Client: Which residue stands out at this site?

Consultant: A tyrosine on one of the target's helices, which the starting nanobody touches with all of its CDR loops. The target is RuvC from Paenibacillaceae, a nuclease that resolves Holliday junctions.

Client: Here is the target: MNVLFCDQSLLKFGYSIYDASALQCTLITAGVLQLDDKSAVMNRLFVIENWLNDIIAKYNIQHVVVEEIQMQRNVRTYRKLCMLFYVLESVCWRKGISFESIHVTTWRTHGIKTMLNLPDGKKMTLYNYFYTQFKHDQSFDHNVSDALGLGLYWSRITYPNADIGWDNNKA

And the starting nanobody: QVQLQESGGGLVQAGGSLRLSCAASGSLTDKTVPGWYRQAPGKQREFVAISYGENIEYAGSVKGRFTISRDNAKNTVYLQMNSLEPEDTAVYYCNVVKRFRPYWGQGTQVTVSA

The two are predicted to dock like this:
């Protein structure tokens, strides 16, 4: 099944798409939706909503996984994150697409760090790992690393025996 | 599937040197991520060194004394350990991450006498 993974943001929205099954999980694509920080929050949310509808249709997305909201000291920041989370979940709900969220500490610190034997759960450590995997792709953006890691974590938990295919030499 | 076999452990006096080797049963490539970990008696396994291609990271306690390296043509990972101290006494494990799966060796004992 085709699964969308979101490291959602109102500035640099990282995403990845895997074709996941019990035998094989394959990265289909990954990228960053760049938002304009000079644009009003509601305009950026509208862009994200339209983008999500387009991605679901283009890739026949059957499941969406996002990073869970963390408690914020800044009420305005927390509200914006809740609005973004609502947009993602509401599109999925209207389309009958399954939706789940995973805490960053679960998928990165207690998940992917252990799965890859990384020295720590820091964002830069995960970036260095994925940079090694994609160093032939000059378009590799560090804002994609968490979306790739979330997808890797989810795939390994859901399909523990699947081969994770990442053919960097051929399309 | 990668099988790993460590060698080169043993007993050495403080201030001495050892070179650990880790033979891999499969091909090591630029995308393969080798590392070394160690476990002293009664302690949890701890990180020693990892190589992300040209980016190398060491535990603070071994930086400047230990060097991770590899020879992809020989499918072998190395750990050069210099200026050894009694606190370096542990079972040393080779680790390789290939195709997003970690593979472990059986470990080799290193004992540093005062």
């Amino acid at each position: 099944m085709n699964v969308l993974f979101c490291d959602q943001s109102l500035l640099k929205f990282g995403y990845s798409i895997y074709d996941a099954s019990a035998l094989q999980c394959t990265l289909i694509t990954a990228g960053v939706l760049q938002l304009d920080d000079k644009s009003a929050v509601m305009n950026r949310l509208f862009v994200i909503e339209n983008w999500l509808n387009d991605i679901i249709a283009k890739y026949n997305i059957q499941h969406v996984v996002v990073e869970e909201i963390q408690m914020q000291r800044n009420v305005r920041t927390y509200r914006k994150l809740c609005m973004l989370f609502y947009v993602l979940e509401s599109v999925c709900w209207r389309k009958g697409i399954s939706f789940e969220s995973i805490h960053v500490t679960t998928w990165r610190t207690h998940g992917i760090k252990t799965m890859l034997n990384l020295p720590d759960g820091k964002k830069m450590t995960l970036y260095n790992y994925f940079y090694t995997q994609f160093k032939h792709d000059q378009s590799f953006d560090h804002n994609v690393s968490d979306a790739l890691g979330l997808g890797l974590y989810w795939s390994r938990i859901t399909y523990p025996n699947a081969d994770i295919g990442w053919d960097n030499n051929k399309a | 599937q990668v099988q790993l076999q460590e060698s080169g452990g043993g007993l050495v006096q403080a201030g001495g040197s050892l070179r650990l080797s880790c033979a891999a049963s499969g091909s090591l490539t630029d995308k393969t991520v080798p590392g070394w970990y160690r476990q002293a008696p009664g302690k949890q396994r701890e990180f020693v060194a990892i190589s992300y291609g040209e980016n190398i990271e060491y535990a603070g306690s071994v930086k400047g004394r230990f060097t991770i390296s590899r020879d992809n043509a020989k499918n072998t990972v190395y750990l050069q350990m210099n200026s050894l101290e009694p606190e370096d006494t542990a079972v040393y494990y080779c680790n390789v991450v290939k195709r997003f799966r970690p593979y472990w060796g059986q470990g080799t004992q290193v004992t540093v006498s005062a």

Numbering is sequential along each chain, with no antibody scheme. How do they meet?

Consultant: That tyrosine is the target's Y129, contacted by binder V33, Y52, V97 and F100. Nearby, the binder's framework lies against the target's loop residues N117 and P119. These structures, like every outcome here, are computed, and no experiment supports them.

Client: What does Y52H do in CDR2?

Consultant: It ranks worse than the starting design. Binder Y52 rests against the target's N128 and Y129, with a backbone hydrogen bond to T132. The histidine variant cannot be placed reliably, so its contacts are unknown. A smaller, more polar ring probably suits this helix face less well.

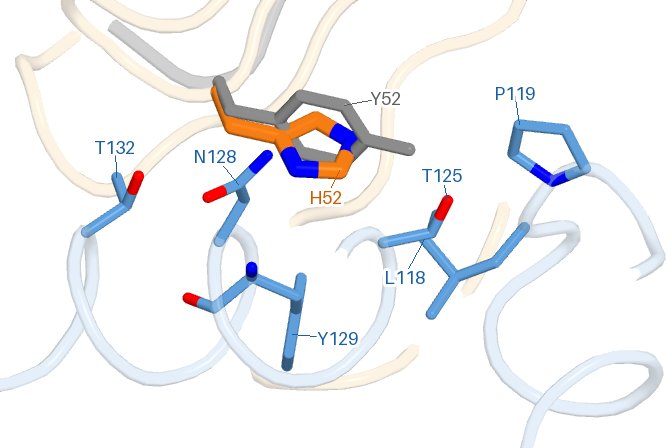
Y52H near target N128, Y129 and T132, with the old side chain gray, the new one orange and target residues blue. Throughout, dashed lines are the polar contacts of just the one model drawn; the discussion ignores those that don't recur across predictions.

Client: And F100D, in CDR3?

Consultant: That design comes out far behind in the prediction. Binder F100 occupies a largely hydrophobic pocket that includes the target's L116, Y129, L152, I164 and W166. No dependable arrangement emerges with aspartate, which would presumably leave the pocket underfilled and bury a charge away from water.

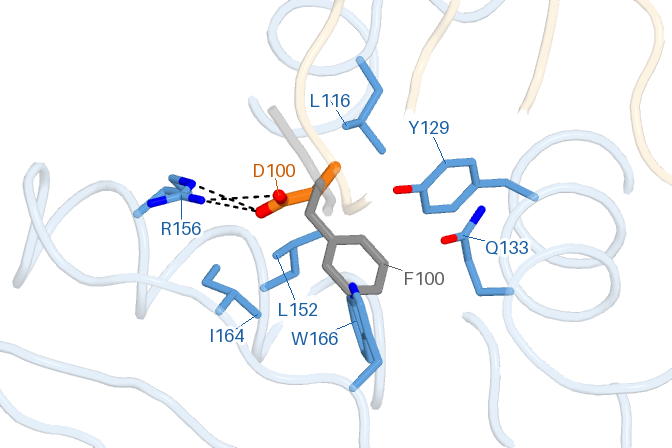
F100D among target L116, Y129, L152, I164 and W166.

Client: How about G53R+F100H+R101Q?

Consultant: It underperforms badly in silico, and its position on the target is uncertain. Originally, binder G53 grazes target T132, F100 fills the pocket, and R101 lies against target R156 while hydrogen bonding to the backbone of P160. A polar histidine in the pocket is a plausible cause, but the changes cannot be separated.

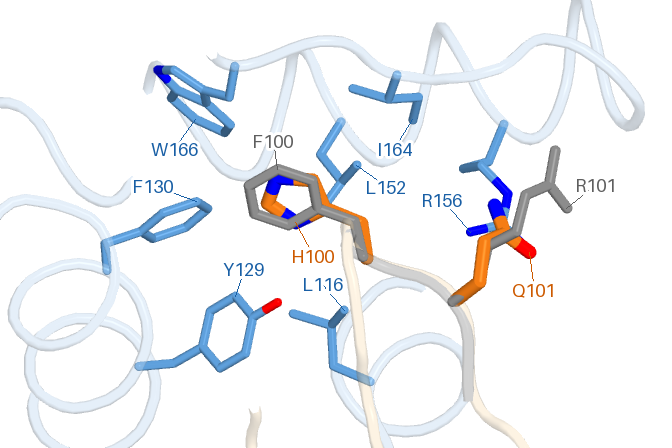
F100H and R101Q laid onto the earlier design's pose, near target L116, Y129 and R156.

Client: What happens with D30Y+K31S+I50M?

Consultant: The combination is predicted to bind more weakly. In the starting design, binder D30 forms a salt bridge with target K135, K31 has a backbone hydrogen bond to target Q133, and I50 sits against target P119. The variant has no trustworthy model, and any of these changes could be responsible.

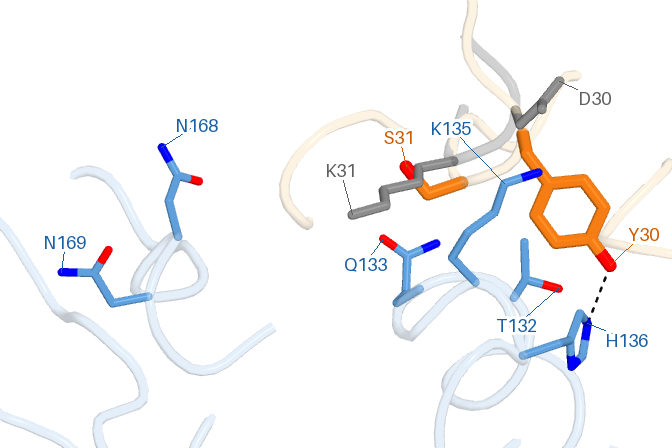
K31S and D30Y beside target T132, Q133 and K135.

Client: What about Y52K?

Consultant: It ranks far worse, with no clear docking to inspect. Lysine replaces the ring lying on the target's N128 and Y129 with a flexible, charged chain. Taken with histidine, this suggests that the patch disfavors polar or charged replacements.

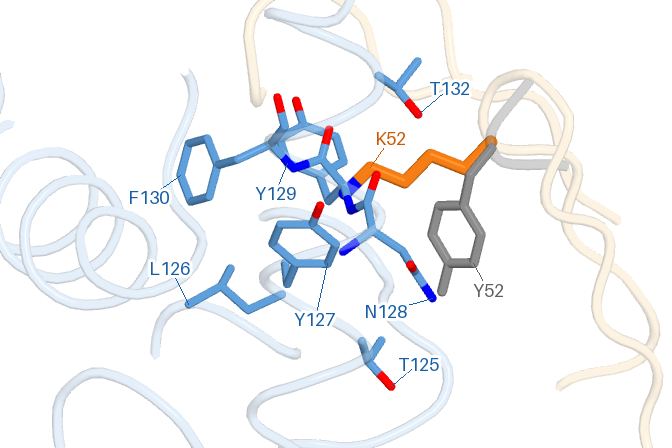
Y52K laid onto the earlier design's pose, near target T125, N128, Y129 and T132.

Client: How does R101W fare in CDR3?

Consultant: The change is predicted to be deleterious. Binder R101 sits close to a like charge, the target's R156, so replacing it might seem attractive. Yet it also leans on that residue and hydrogen bonds to the target's P160 backbone. Tryptophan may be unable to reproduce this fit, though its placement is unresolved.

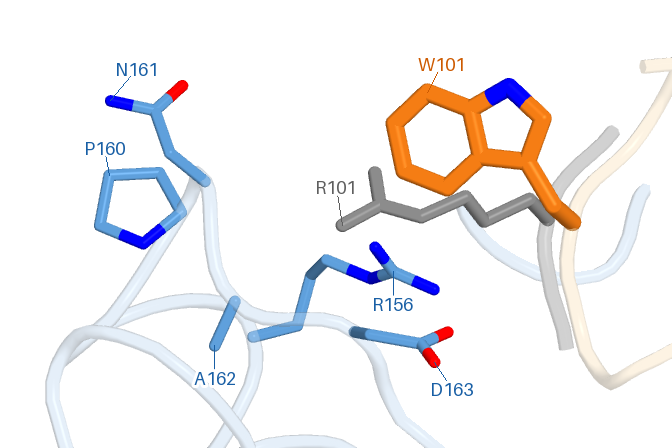
R101W near target R156, P160 and D163.

Client: And R99Q, in the same loop?

Consultant: It comes out behind in the prediction. Binder R99 makes a salt bridge with the target's D163, which neutral glutamine cannot form. Without a credible model of this variant, however, the lost charge is not established as the cause.

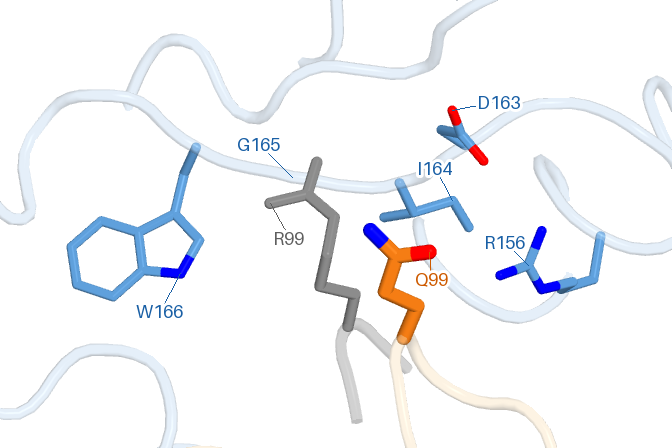
R99Q near target R156, D163 and W166.

Client: What does R99L give?

Consultant: It is predicted to be neutral, so the starting design remains the running best. Leucine gives up the bridge to target D163 and only brushes target R156. Binder D30 also loses its bridge to target K135, and Y37 and R101 lose some packing. The D163 bridge therefore looks dispensable here, and the contacts don't explain why leucine is tolerated when glutamine is not.

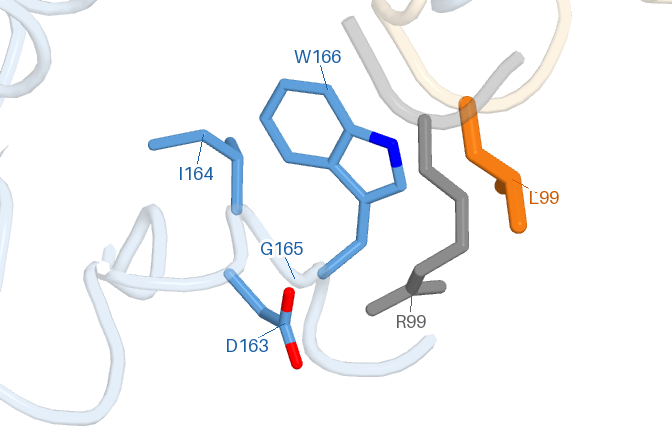
R99L beside target D163, I164, G165 and W166.

Client: How does D30A+T32D+Y52L compare?

Consultant: It outperforms the starting design in silico and becomes the running best, with all its changes carried forward. Binder L52 keeps contact with the target's N128 and Y129 and adds T125. The backbone hydrogen bond to target T132 now comes from binder G53. Binder A30 loses the bridge to target K135 and just grazes T132, while position 32 has no consistent contact before or after.

Leucine's nonpolar surface plausibly suits the helix face, and a ring is evidently not required. Still, no single change can take the credit.

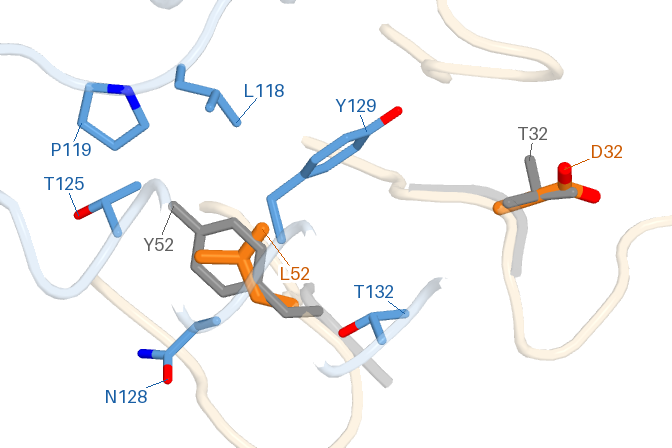
Y52L and T32D, with target T125, N128, Y129 and T132.

Client: What does G53P do to that design?

Consultant: It is predicted to bind much more weakly. Binder G53 has a backbone hydrogen bond to target T132, and the proline variant finds no convincing placement. Proline lacks an amide hydrogen and restricts the backbone, so it may distort the CDR2 turn beside L52.

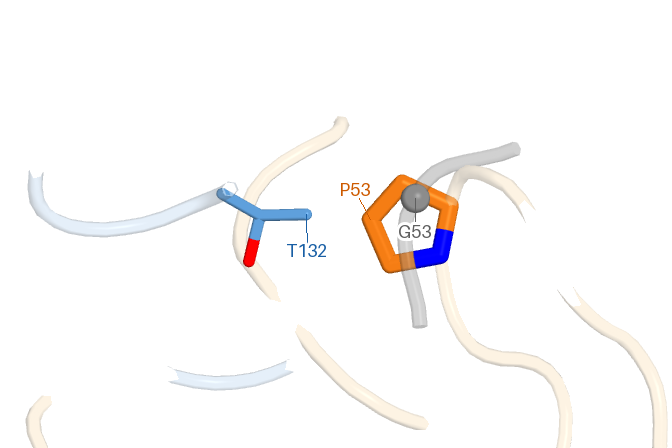
G53P next to target T132.

Client: And P102T, in CDR3?

Consultant: It ranks about level with the running best and is not kept. Binder P102 only skims the target's M115 and N117, whereas threonine hydrogen bonds to the M115 backbone. Meanwhile, the bridge to target D163 passes from binder R99 to R101, and F100 loses contact with target Q133. The gains and losses may simply cancel.

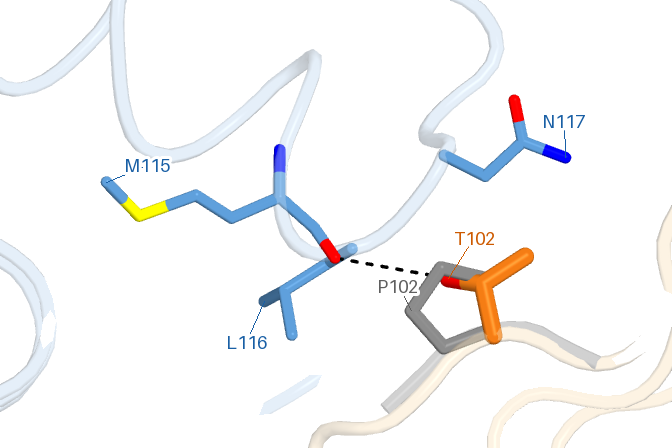
P102T beside target M115, L116 and N117.

Client: What is the outcome for F100L?

Consultant: It comes out ahead in the prediction and joins the running best. Like phenylalanine, binder L100 contacts the target's L116, Y129 and L152 and keeps the backbone hydrogen bond to R156. It leaves Q133, I164, G165 and W166, and picks up I112, M115 and packing against R156. A branched, nonpolar side chain may settle into this pocket more comfortably than a flat ring.

Elsewhere, binder L52 and E57 reach target M124. The design advances despite losing the hydrogen bond from binder G53 to target T132, and the contacts of binder N95 and W104 with target N117.

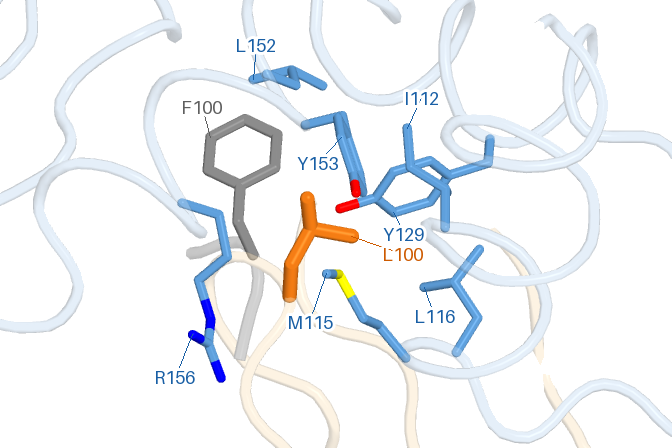
F100L among target I112, M115, L116, Y129, L152 and R156.

Client: How about V33L, in CDR1?

Consultant: This design underperforms the running best in silico. Binder V33 touches target Y129; leucine retains that and also reaches target L116, while binder R99 gains a backbone hydrogen bond to target R156. These added contacts don't account for the decline, although the longer side chain might crowd its neighbors.

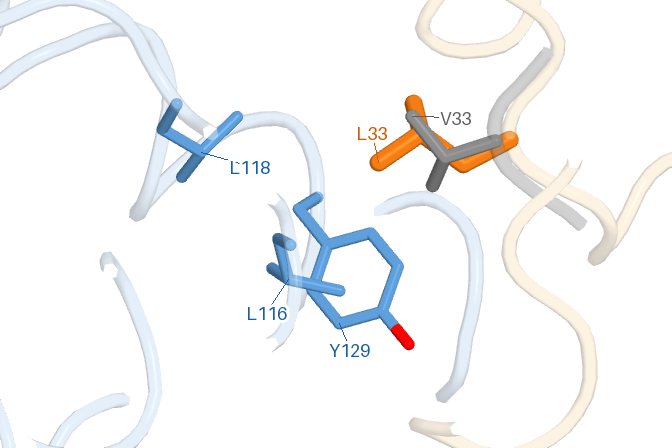
V33L near target L116, L118 and Y129.

Client: What about N55S+Y58S+V97Y?

Consultant: Together they are predicted to be strongly deleterious. In the running best, binder N55 touches target M124, Y58 has a backbone hydrogen bond to target K122, and V97 rests on target L116. The variant's docking is too uncertain to read. Tyrosine could be too bulky at 97, but either serine may also contribute.

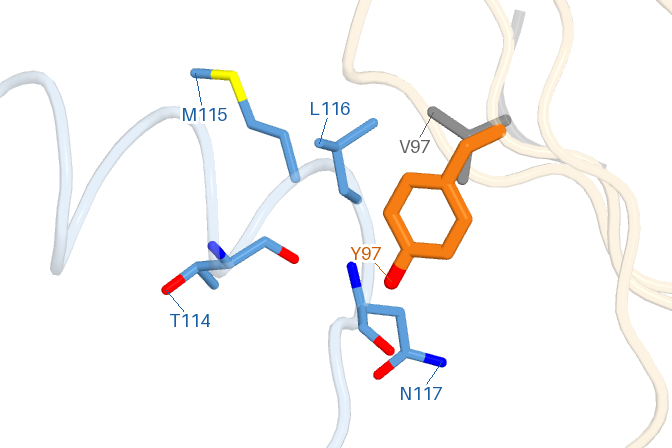
V97Y laid onto the earlier design's pose, near target M115, L116 and N117.

Client: How does K31R do in CDR1?

Consultant: It ranks worse, though the charge is conserved. Binder K31 packs and hydrogen bonds against target Q133 and forms a salt bridge with D167. Arginine keeps its backbone hydrogen bond to Q133 but loses the rest, instead bridging to target D137 and touching W166.

Binder L52 and E57 also move from target M124 to T125, L52 gains a backbone hydrogen bond to target T132, and L100 leaves target M115. Lysine may fit against Q133 more closely than arginine's broad tip can.

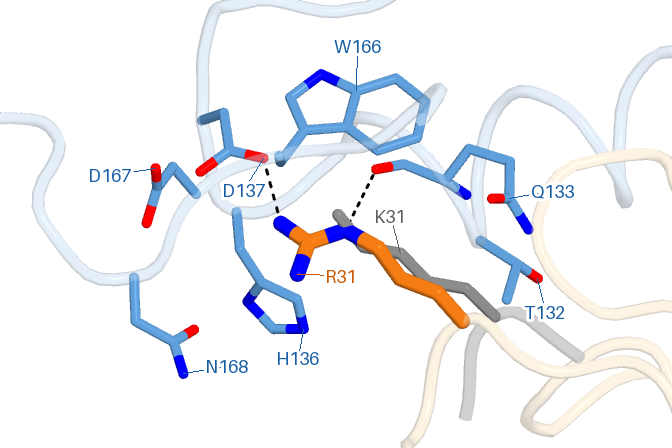
K31R among target Q133, D137, W166 and D167.

Client: And V97I, in CDR3?

Consultant: It is predicted to bind more tightly and becomes the running best. Binder V97 contacts target L116, while isoleucine spans both L116 and Y129, and the nanobody shifts its position. The extra carbon probably fills space between them while preserving valine's branching near the backbone.

Binder L52, E57 and L100 rearrange just as they do with K31R. Since that design ranks worse, the rearrangement alone is unlikely to explain this gain.

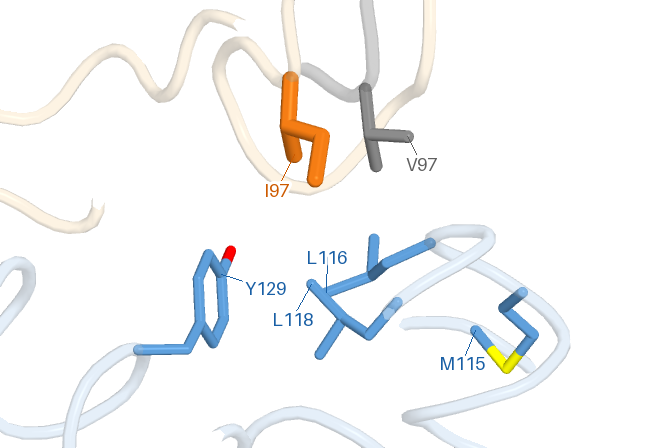
V97I near target M115, L116, L118 and Y129.

Client: Which design is best overall?

Consultant: The one carrying D30A+T32D+Y52L+V97I+F100L. It ranks far better than the start, although its predicted interface is only moderately confident.

Its sequence is: QVQLQESGGGLVQAGGSLRLSCAASGSLTAKDVPGWYRQAPGKQREFVAISLGENIEYAGSVKGRFTISRDNAKNTVYLQMNSLEPEDTAVYYCNVIKRLRPYWGQGTQVTVSA

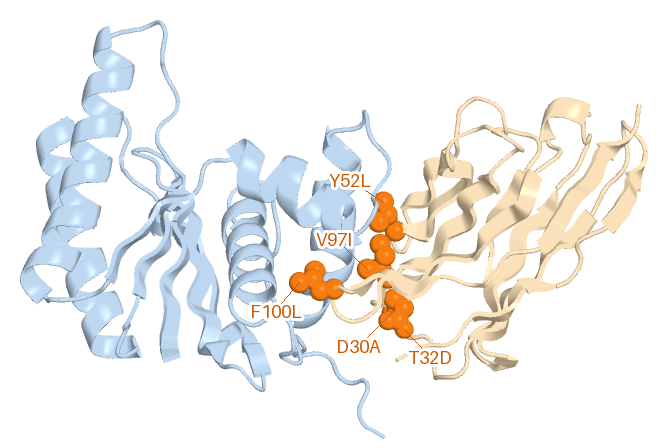
The whole final complex, with the target pale blue, the binder pale orange and side chains that differ from the start as orange spheres.

Client: So what does this target want from a binder?

Consultant: The predictions favor medium-sized aliphatic side chains around the target's L116 and Y129. The clearest evidence is for leucine at binder 100, which also reaches target L152 and I164 in the final model, and isoleucine at 97. Valine is preferred to leucine at 33. Leucine at 52 appears to suit target T125, N128 and Y129, though it is only assessed in combination.

Around that core, they favor keeping binder K31 against target Q133, R101 near target R156 and P160, and glycine over proline at 53. Binder Y37 and W104 contact target N117, and F47 and I50 cover target P119, though none is tested alone. Positions 99 and 102 allow some substitution.

They disfavor polar or charged replacements at 52 and 100, glutamine at 99, tryptophan at 101 and possibly a large ring at 97. An added contact is no assurance of better predicted binding, and a close nonpolar fit seems to matter more than any particular salt bridge.